Substitutions in a minibinder for the ADAM15 peptidase domain

The binder covers the active-site cleft and a neighbouring helix in the peptidase M12B domain of human ADAM15 (disintegrin and metalloproteinase domain-containing protein 15).

Target sequence: KTVELVIVADHSEAQKYRDFQHLLNRTLEVALLLDTFFRPLNVRVALVGLEAWTQRDLVEISPNPAVTLENFLHWRRAHLLPRLPHDSAQLVTGTSFSGPTVGMAIQNSICSPDFSGGVNMDHSTSILGVASSIAHELGHSLGLDHDLPGNSCPCPGPAPAKTCIMEASTDFLPGLNFSNCSRRALEKALLDGMGSCLFERL

Starting binder, 76 residues: MKHLYIKAINFIRLMFARVVEAYQEGDLEKFFKLLKRALEASASNEEHAELAKEFIEEFIKNGGNGEAAIKEAKIN

Here is the predicted structure of the unmutated complex.
Amino acid sequence: KTVELVIVADHSEAQKYRDFQHLLNRTLEVALLLDTFFRPLNVRVALVGLEAWTQRDLVEISPNPAVTLENFLHWRRAHLLPRLPHDSAQLVTGTSFSGPTVGMAIQNSICSPDFSGGVNMDHSTSILGVASSIAHELGHSLGLDHDLPGNSCPCPGPAPAKTCIMEASTDFLPGLNFSNCSRRALEKALLDGMGSCLFERL
Amino acid sequence: MKHLYIKAINFIRLMFARVVEAYQEGDLEKFFKLLKRALEASASNEEHAELAKEFIEEFIKNGGNGEAAIKEAKIN
């Protein structure tokens, strides 16, 4: 099963890079990390597009992540999906969301023309930060819930990463592995018929 | 660092909340734009379409307030 992914960099995110080639190289590295993160779940991630808003944002970017998500998903359906088939679109913003929030997505939304995507704040200088955030939001689209702290969903990852990707809150270290709870939830979602577009390969 | 998620039905409730907000601000261009967007997103699912219908009926009946049909949308 393969998620065909587009990453969209808003104006503030694109401005962090010297030119499009540097942004593309970074985005390809993020995509490789995503593919690695999802492989234990028997899901592959393939980057099929990079959209960069180099001149100006094409939607309003808000500190309220729900507003940004609505604006982004509307643009995705109206302007991206018709010209570039894909299963999920993930916005990376160089701006900050209010409070401690770094990402948001719609649960069980994969394959939906209206809802399949997420928004992610580029909150860390480490590539692992944004890659983990995108994995988290894509996980929600795939039907994954937040892991509960400390007991029923132990994180198998090695030190120093003590948190799993689907934990709702993290400290300085990003989650790098999915828990067994995430794996079971994905298996159930696919058996329940979620994600039909993931079987329609290029 | 905190991640949020929301179910599609609750996301639609937030879309309609923005419609009400635009109306209350007197921004009719934004109101009609956001209303069209919310109705289009609701059309593909019967439960979502029923929510949209309840919102419209209440909004008209109550002179620009759809609060009861929207309920407080839950973000997780």
């Amino acid at each position: 099963k393969t998620v065909e992914l587009v990453i969209v960099a808003d104006h503030s995110e694109a401005q962090k890079y010297r030119d499009f080639q540097h942004l593309l190289n970074r985005t390809l590295e993020v995509a490789l990390l995503l593919d690695t993160f999802f492989r234990p779940l028997n899901v592959r991630v393939a980057l099929v597009g990079l959209e960069a808003w180099t001149q100006r944002d094409l939607v309003e970017i808000s500190p309220n992540p729900a507003v940004t998500l609505e604006n982004f998903l509307h643009w995705r359906r109206a302007h991206l999906l018709p010209r570039l088939p894909h299963d999920s679109a993930q916005l990376v913003t160089g701006t900050s969301f209010s409070g401690p929030t770094v990402g948001m997505a719609i649960q069980n939304s994969i394959c939906s023309p209206d809802f399949s995507g997420g928004v992610n704040m580029d909150h860390s200088t480490s590539i692992l930060g944004v890659a983990s955030s995108i994995a988290h939001e894509l996980g929600h689209s795939l039907g994954l819930d937040h892991d509960l702290p400390g007991n029923s969903c132990p994180c198998p990852g090695p030190a120093p990463a003590k948190t799993c990707i689907m934990e709702a809150s993290t400290d300085f270290l990003p989650g790098l592995n999915f828990s067994n709870c995430s794996r079971r939830a994905l298996e159930k979602a696919l058996l329940d018929g979620m994600g039909s577009c993931l079987f329609e390969r290029l | 660092m905190k991640h949020l998620y929301i179910k599609a039905i609750n996301f639609i409730r937030l879309m309609f909340a923005r419609v009400v907000e635009a109306y209350q601000e007197g921004d009719l261009e934004k109101f009609f734009k956001l209303l069209k967007r919310a109705l289009e997103a609701s059309a593909s699912n019967e439960e979502h379409a029923e929510l949209a219908k309840e919102f419209i009926e209440e909004f008209i009946k109550n002179g620009g307030n759809g609060e009861a049909a929207i309920k407080e949308a839950k973000i997780n």

The binder's N-terminal strand lies along the cleft, pairing with the target's backbone, while two of its helices rest against target Glu70 and Phe115. All structures and outcomes here are computed, and none is confirmed by experiment. Each mutant is compared with its parent, the best design so far.

Does H3Q+F11K+I12F leave affinity intact? No, predicted affinity drops sharply, and the mutant cannot be placed reliably. In the parent, His3 hydrogen-bonds to target Glu137 and rests on His136, while binder Phe11 and Ile12 cover target Phe115. Disturbing the cleft and putting a charge on a largely hydrophobic patch could both contribute.

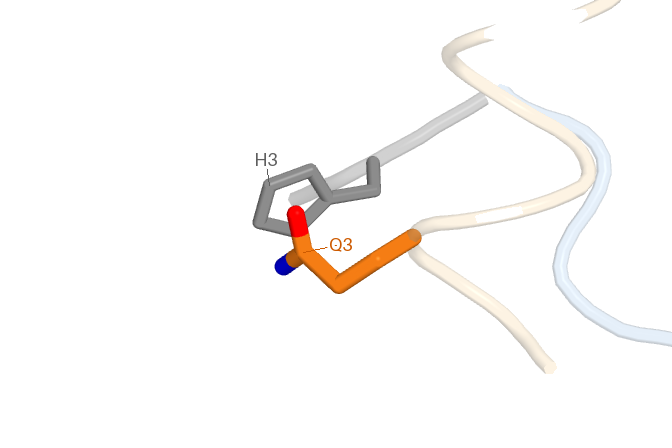
H3Q, with the parent overlaid on the mutant's pose; old side chains are gray, new ones orange and target residues, absent from this view, blue. In every panel, a dashed line is a polar contact in that particular model; only those that persist from model to model count as bonds in the text.

Is binding better after H3Q+I6G, or not? It is predicted to be far worse, with no dependable binding mode. Besides replacing His3, the mutant removes the Ile6 side chain that lies against target Met104 and Ile106. Glycine may also loosen the strand.

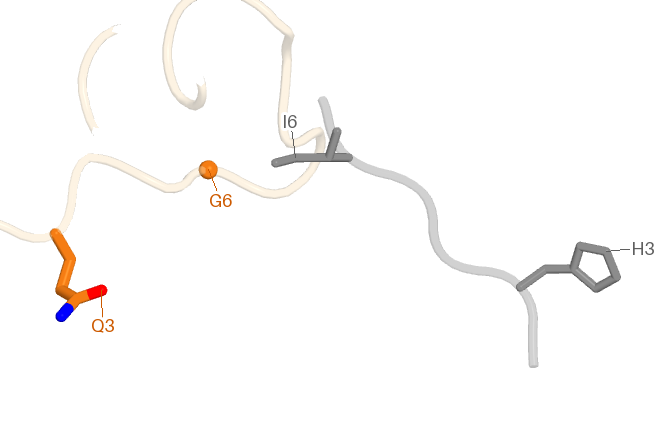
H3Q+I6G, with the parent overlaid on the mutant's pose.

A quick check on Y5K+I6V+A8P+N76E: gain, loss or wash? A predicted gain, and this mutant becomes the parent. Binder Lys5 gives up tyrosine's contact with target His146 but adds a hydrogen bond to Gln107 and a salt bridge to Asp145. Val6 keeps isoleucine's contacts, and Pro8 touches target Ile106 where alanine touched Phe115. Together these apparently outweigh placing binder Glu76 near the like-charged target Asp145, though none can be credited alone.

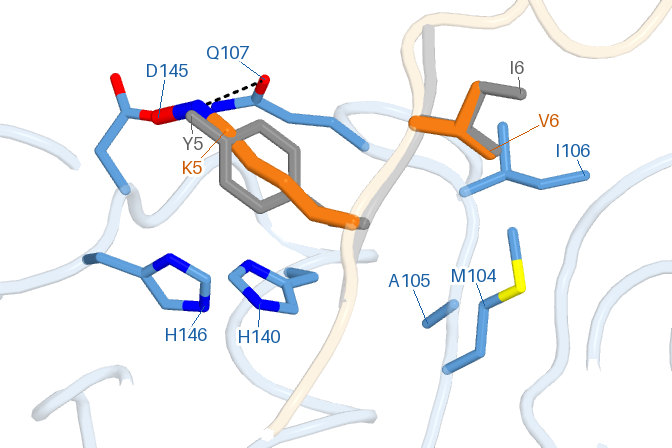
Y5K+I6V beside target Met104, Ile106, Gln107, His140 and Asp145.

Does V6I+L39I+S44K show enhanced affinity over the parent? No, modelled affinity is diminished. Binder Ile6 has the same partners as valine, and position 39 has no lasting contact. Lys44 replaces a serine that grazes target Asp114 and brings positive charge near target Arg77. Binder Arg37 also loses its packing against target Glu70. Uncompensated repulsion or a subtly poorer strand fit might be responsible.

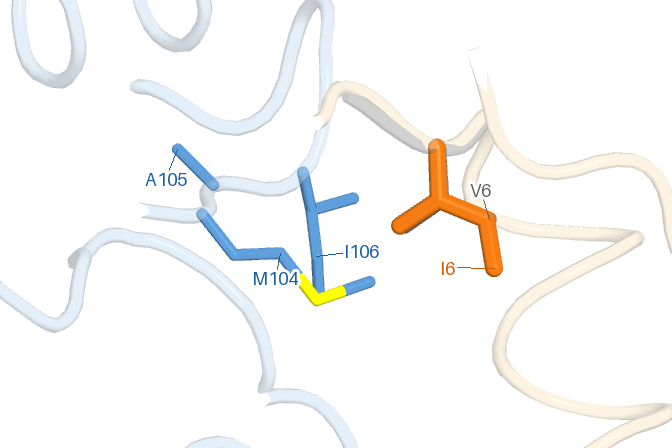
V6I beside target Met104, Ala105 and Ile106.

Is K2M+V6L a favourable change for binding? No, it is predicted to be unfavourable. Binder Met2 keeps lysine's backbone hydrogen bonds and adds contact with target Ser169, but Leu6 loses valine's contact with target Ile106. Helix contacts around target Phe115 also shift. Position 6 may prefer a beta-branched side chain, as strands often do.

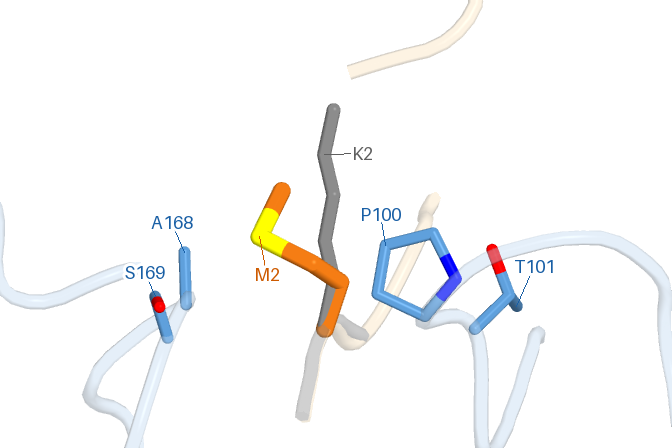
K2M beside target Pro100, Thr101, Ala168 and Ser169.

What happens to binding with H3S+R18H? It is expected to fall steeply, and the binder's placement becomes uncertain. Serine is probably too short to fill His3's space among target Val102, His136 and Glu137. At binder position 18, a mostly neutral histidine is unlikely to reproduce arginine's salt bridge with target Glu70.

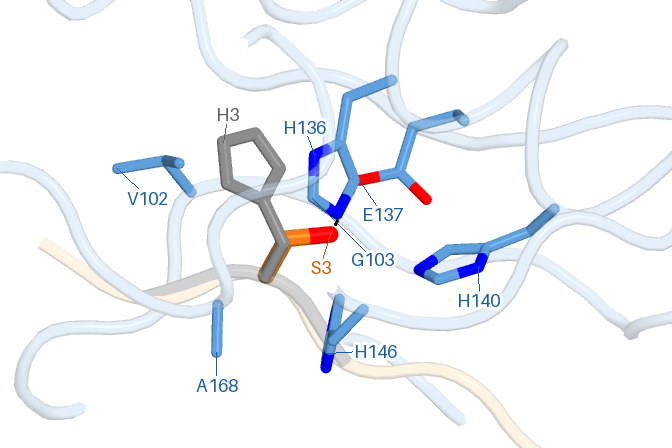
H3S beside target Val102, His136, Glu137, His140 and His146.

Does A17K+K33E+A52M+E57K leave affinity intact? Yes, computed affinity is about the same, and the parent stays. None of the original residues has a lasting contact with the target, and of the replacements only Glu33 brushes it, at His74. That remoteness may explain the tolerance.

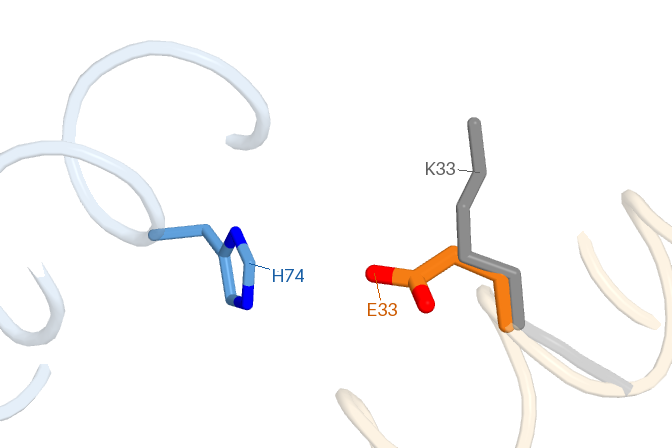
K33E beside target His74.

Is binding better after L4F+K5N+R37Y+A41D, or not? Not better: the prediction is much worse and offers no trustworthy complex. In the parent, Leu4 fits against target Thr101 and Met104, Lys5 and Arg37 pair with target Asp145 and Glu70, and Ala41 touches target Phe115. Extra bulk, lost salt bridges and an acid beside an aromatic ring are all plausible costs.

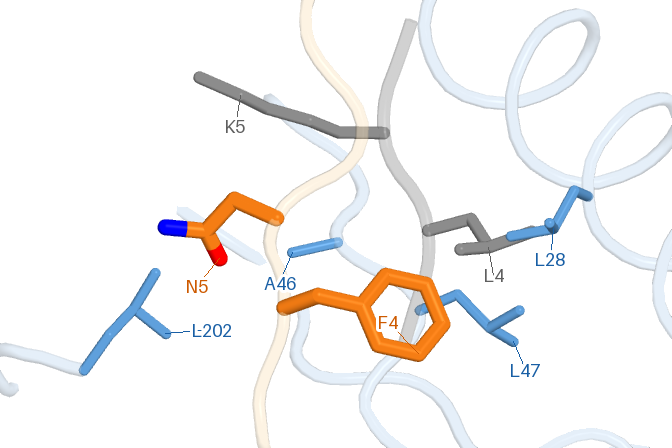
L4F+K5N, with the parent overlaid on the mutant's pose, near target Leu28, Ala46, Leu47 and Leu202.

Is K5S+I12V+R37T a gain, a loss or a wash? A predicted wash, so the parent is kept. Binder Ser5 still hydrogen-bonds to target Gln107, Thr37 forms a hydrogen bond to target His74, and the shorter Val12 only skims target Phe115. The salt bridges from positions 5 and 37 both vanish, suggesting that neither is essential, although new packing by binder Met1, Pro8 and Ala41 may compensate.

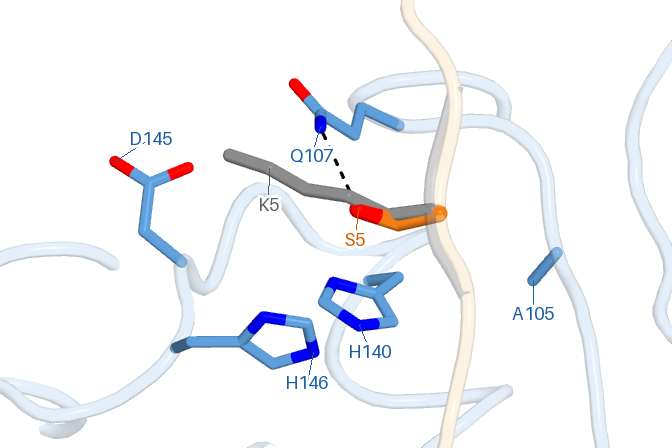
K5S beside target Gln107, His140, Asp145 and His146.

Does H3V+F11V+R18Y enhance affinity over the parent? No, predicted affinity is greatly diminished, with no convincing docked arrangement. Valine cannot supply His3's side-chain hydrogen bond to target Glu137, and it offers less surface than Phe11 to target Leu69, Ile106 and Phe115. Tyrosine lacks the charge that pairs binder Arg18 with target Glu70.

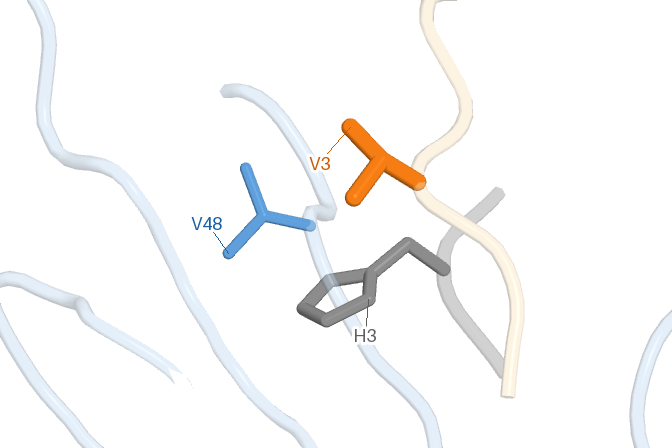
H3V, with the parent overlaid on the mutant's pose, near target Val48.

Would you call K5L+F11I+E40R+E76S favourable for binding? No, it is computed to be strongly unfavourable, leaving the bound geometry in doubt. Leucine cannot make Lys5's polar contacts, and isoleucine may fit the target's hydrophobic patch less well than Phe11. E40R reverses a charge at the fringe of target Arg77. Any relief from removing binder Glu76 near target Asp145 appears insufficient.

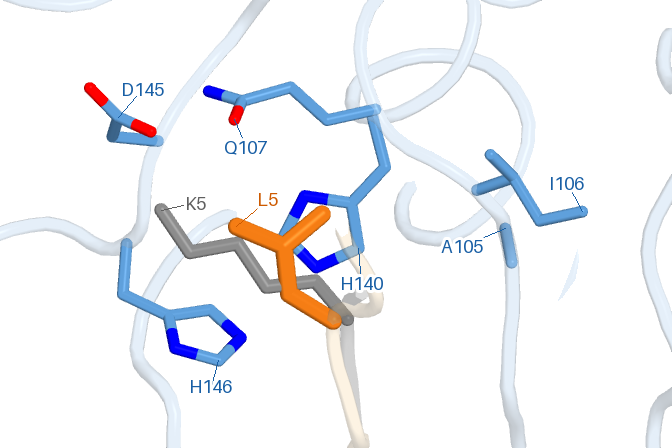
K5L beside target Gln107, His140, Asp145 and His146.

What happens to binding with F55L+A68E? It is predicted to rise, and this mutant becomes the parent. Neither position makes steady contact with the target before or after. Elsewhere, binder Pro8 gains contact with target Phe115, and binder Glu76 is no longer close to target Asp145. The effect may be indirect, and the contacts do not establish its cause.

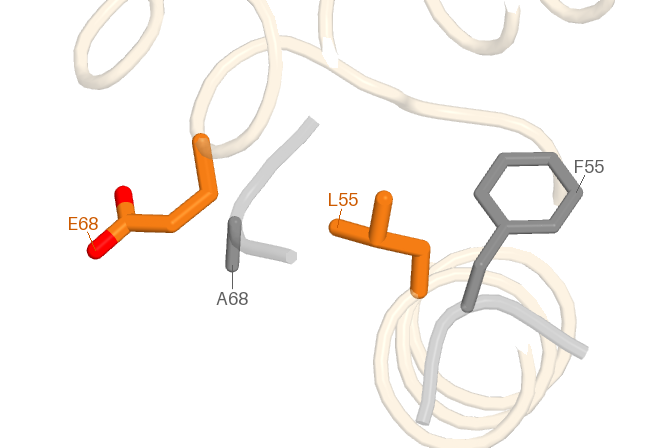
F55L+A68E, with no target residue near enough to draw.

Does K2S+H3L+K5N+V6Y leave affinity intact? No, modelled affinity plunges, and no reliable complex emerges. Much of the binder's strand changes at once: Lys2 rests on target Pro100, His3 and Lys5 make polar contacts in the cleft, and Val6 sits against target Met104 and Ile106, where tyrosine may be too bulky.

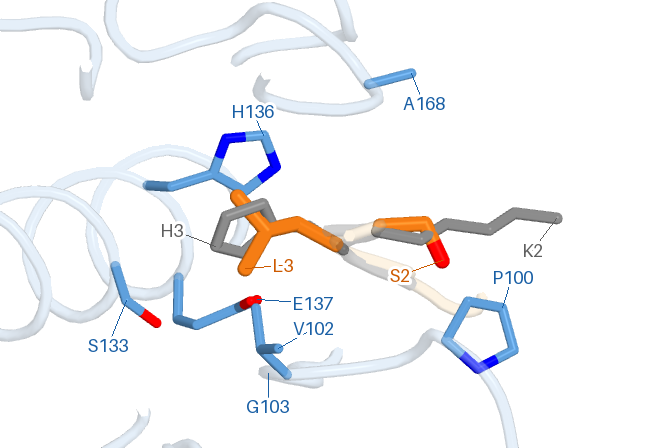
K2S+H3L beside target Pro100, Val102, His136 and Glu137.

Is binding better after S44K+E46P+G66P, or not? Better, according to the prediction, and this mutant is the new parent. Where serine only grazed target Asp114, Lys44 forms a salt bridge. That bridge was absent in V6I+L39I+S44K and may offset the nearby target Arg77. The prolines have no lasting target contacts but might stiffen the binder, so lysine cannot take sole credit.

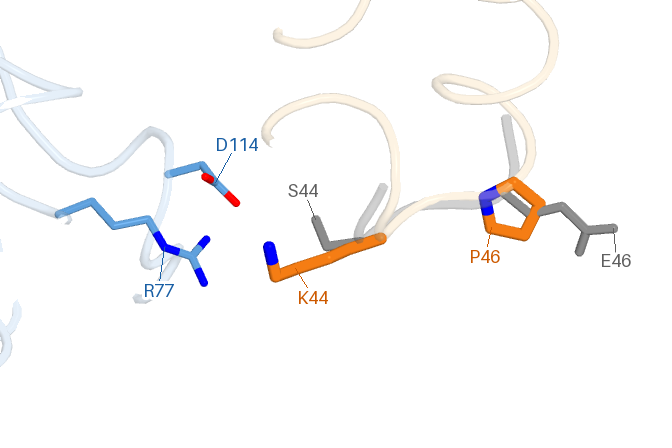
S44K+E46P with target Arg77 and Asp114.

A quick check on I9K+K44S+K61E+E76N: gain, loss or wash? A predicted loss. Binder position 44 trades its salt bridge with target Asp114 for a hydrogen bond, and Pro8 leaves target Phe115, either of which could matter. Binder positions 9 and 61 remain off the interface, and position 76 still just brushes target His146.

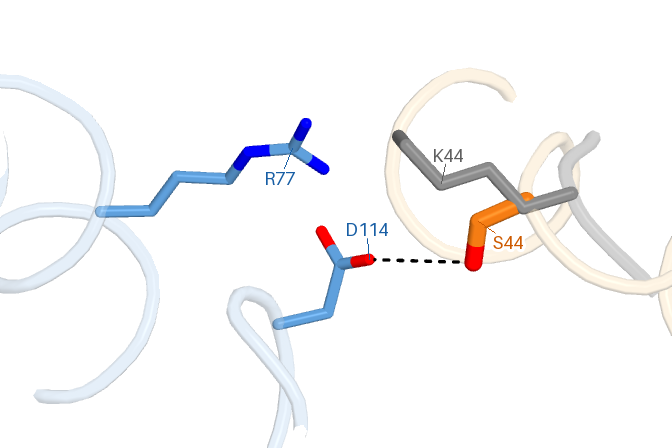
K44S beside target Arg77 and Asp114.

Does K5Y+P8A+F32A show enhanced affinity? No, computed affinity is far lower, and the binder's position is unresolved. The mutant gives up Lys5, which pairs with target Asp145, and Pro8, which lies on target Ile106 and Phe115. Yet the starting design docks with Tyr5 and Ala8, so these contacts explain little. Binder Phe32 lies outside the interface and may support the fold.

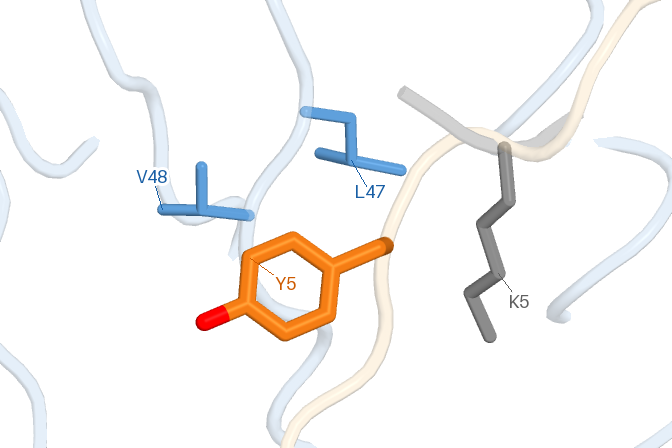
K5Y, with the parent overlaid on the mutant's pose, near target Leu47 and Val48.

The best design carries Y5K+I6V+A8P+S44K+E46P+F55L+G66P+A68E+N76E. It is predicted to bind far better than the start, with a confidently modelled interface.

Final sequence: MKHLKVKPINFIRLMFARVVEAYQEGDLEKFFKLLKRALEASAKNPEHAELAKELIEEFIKNGGNPEEAIKEAKIE

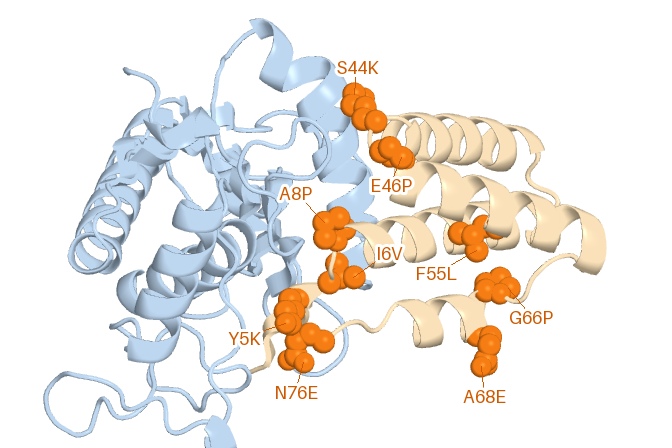
The final complex, with the target pale blue, the binder pale orange and side chains that differ from the start as orange spheres.

For this target, the predictions favour a binder strand that pairs with the cleft's backbone, with histidine at position 3 facing target Glu137 and leucine at 4 against target Met104. Position 5 suits a hydrogen-bonding partner for target Gln107, such as lysine or serine, and position 6 a compact hydrophobe such as valine. Beyond the strand, they favour Pro8 and an aromatic Phe11 over target Ile106 and Phe115, Arg18 against target Glu70, and Lys44 where it can reach target Asp114. Binder Arg37 appears more replaceable.

The predictions argue against replacing binder His3, Phe11 or Arg18, putting glycine or a bulky ring at position 6, or trimming Phe32. Every mutant combines substitutions, so each of these preferences remains an inference.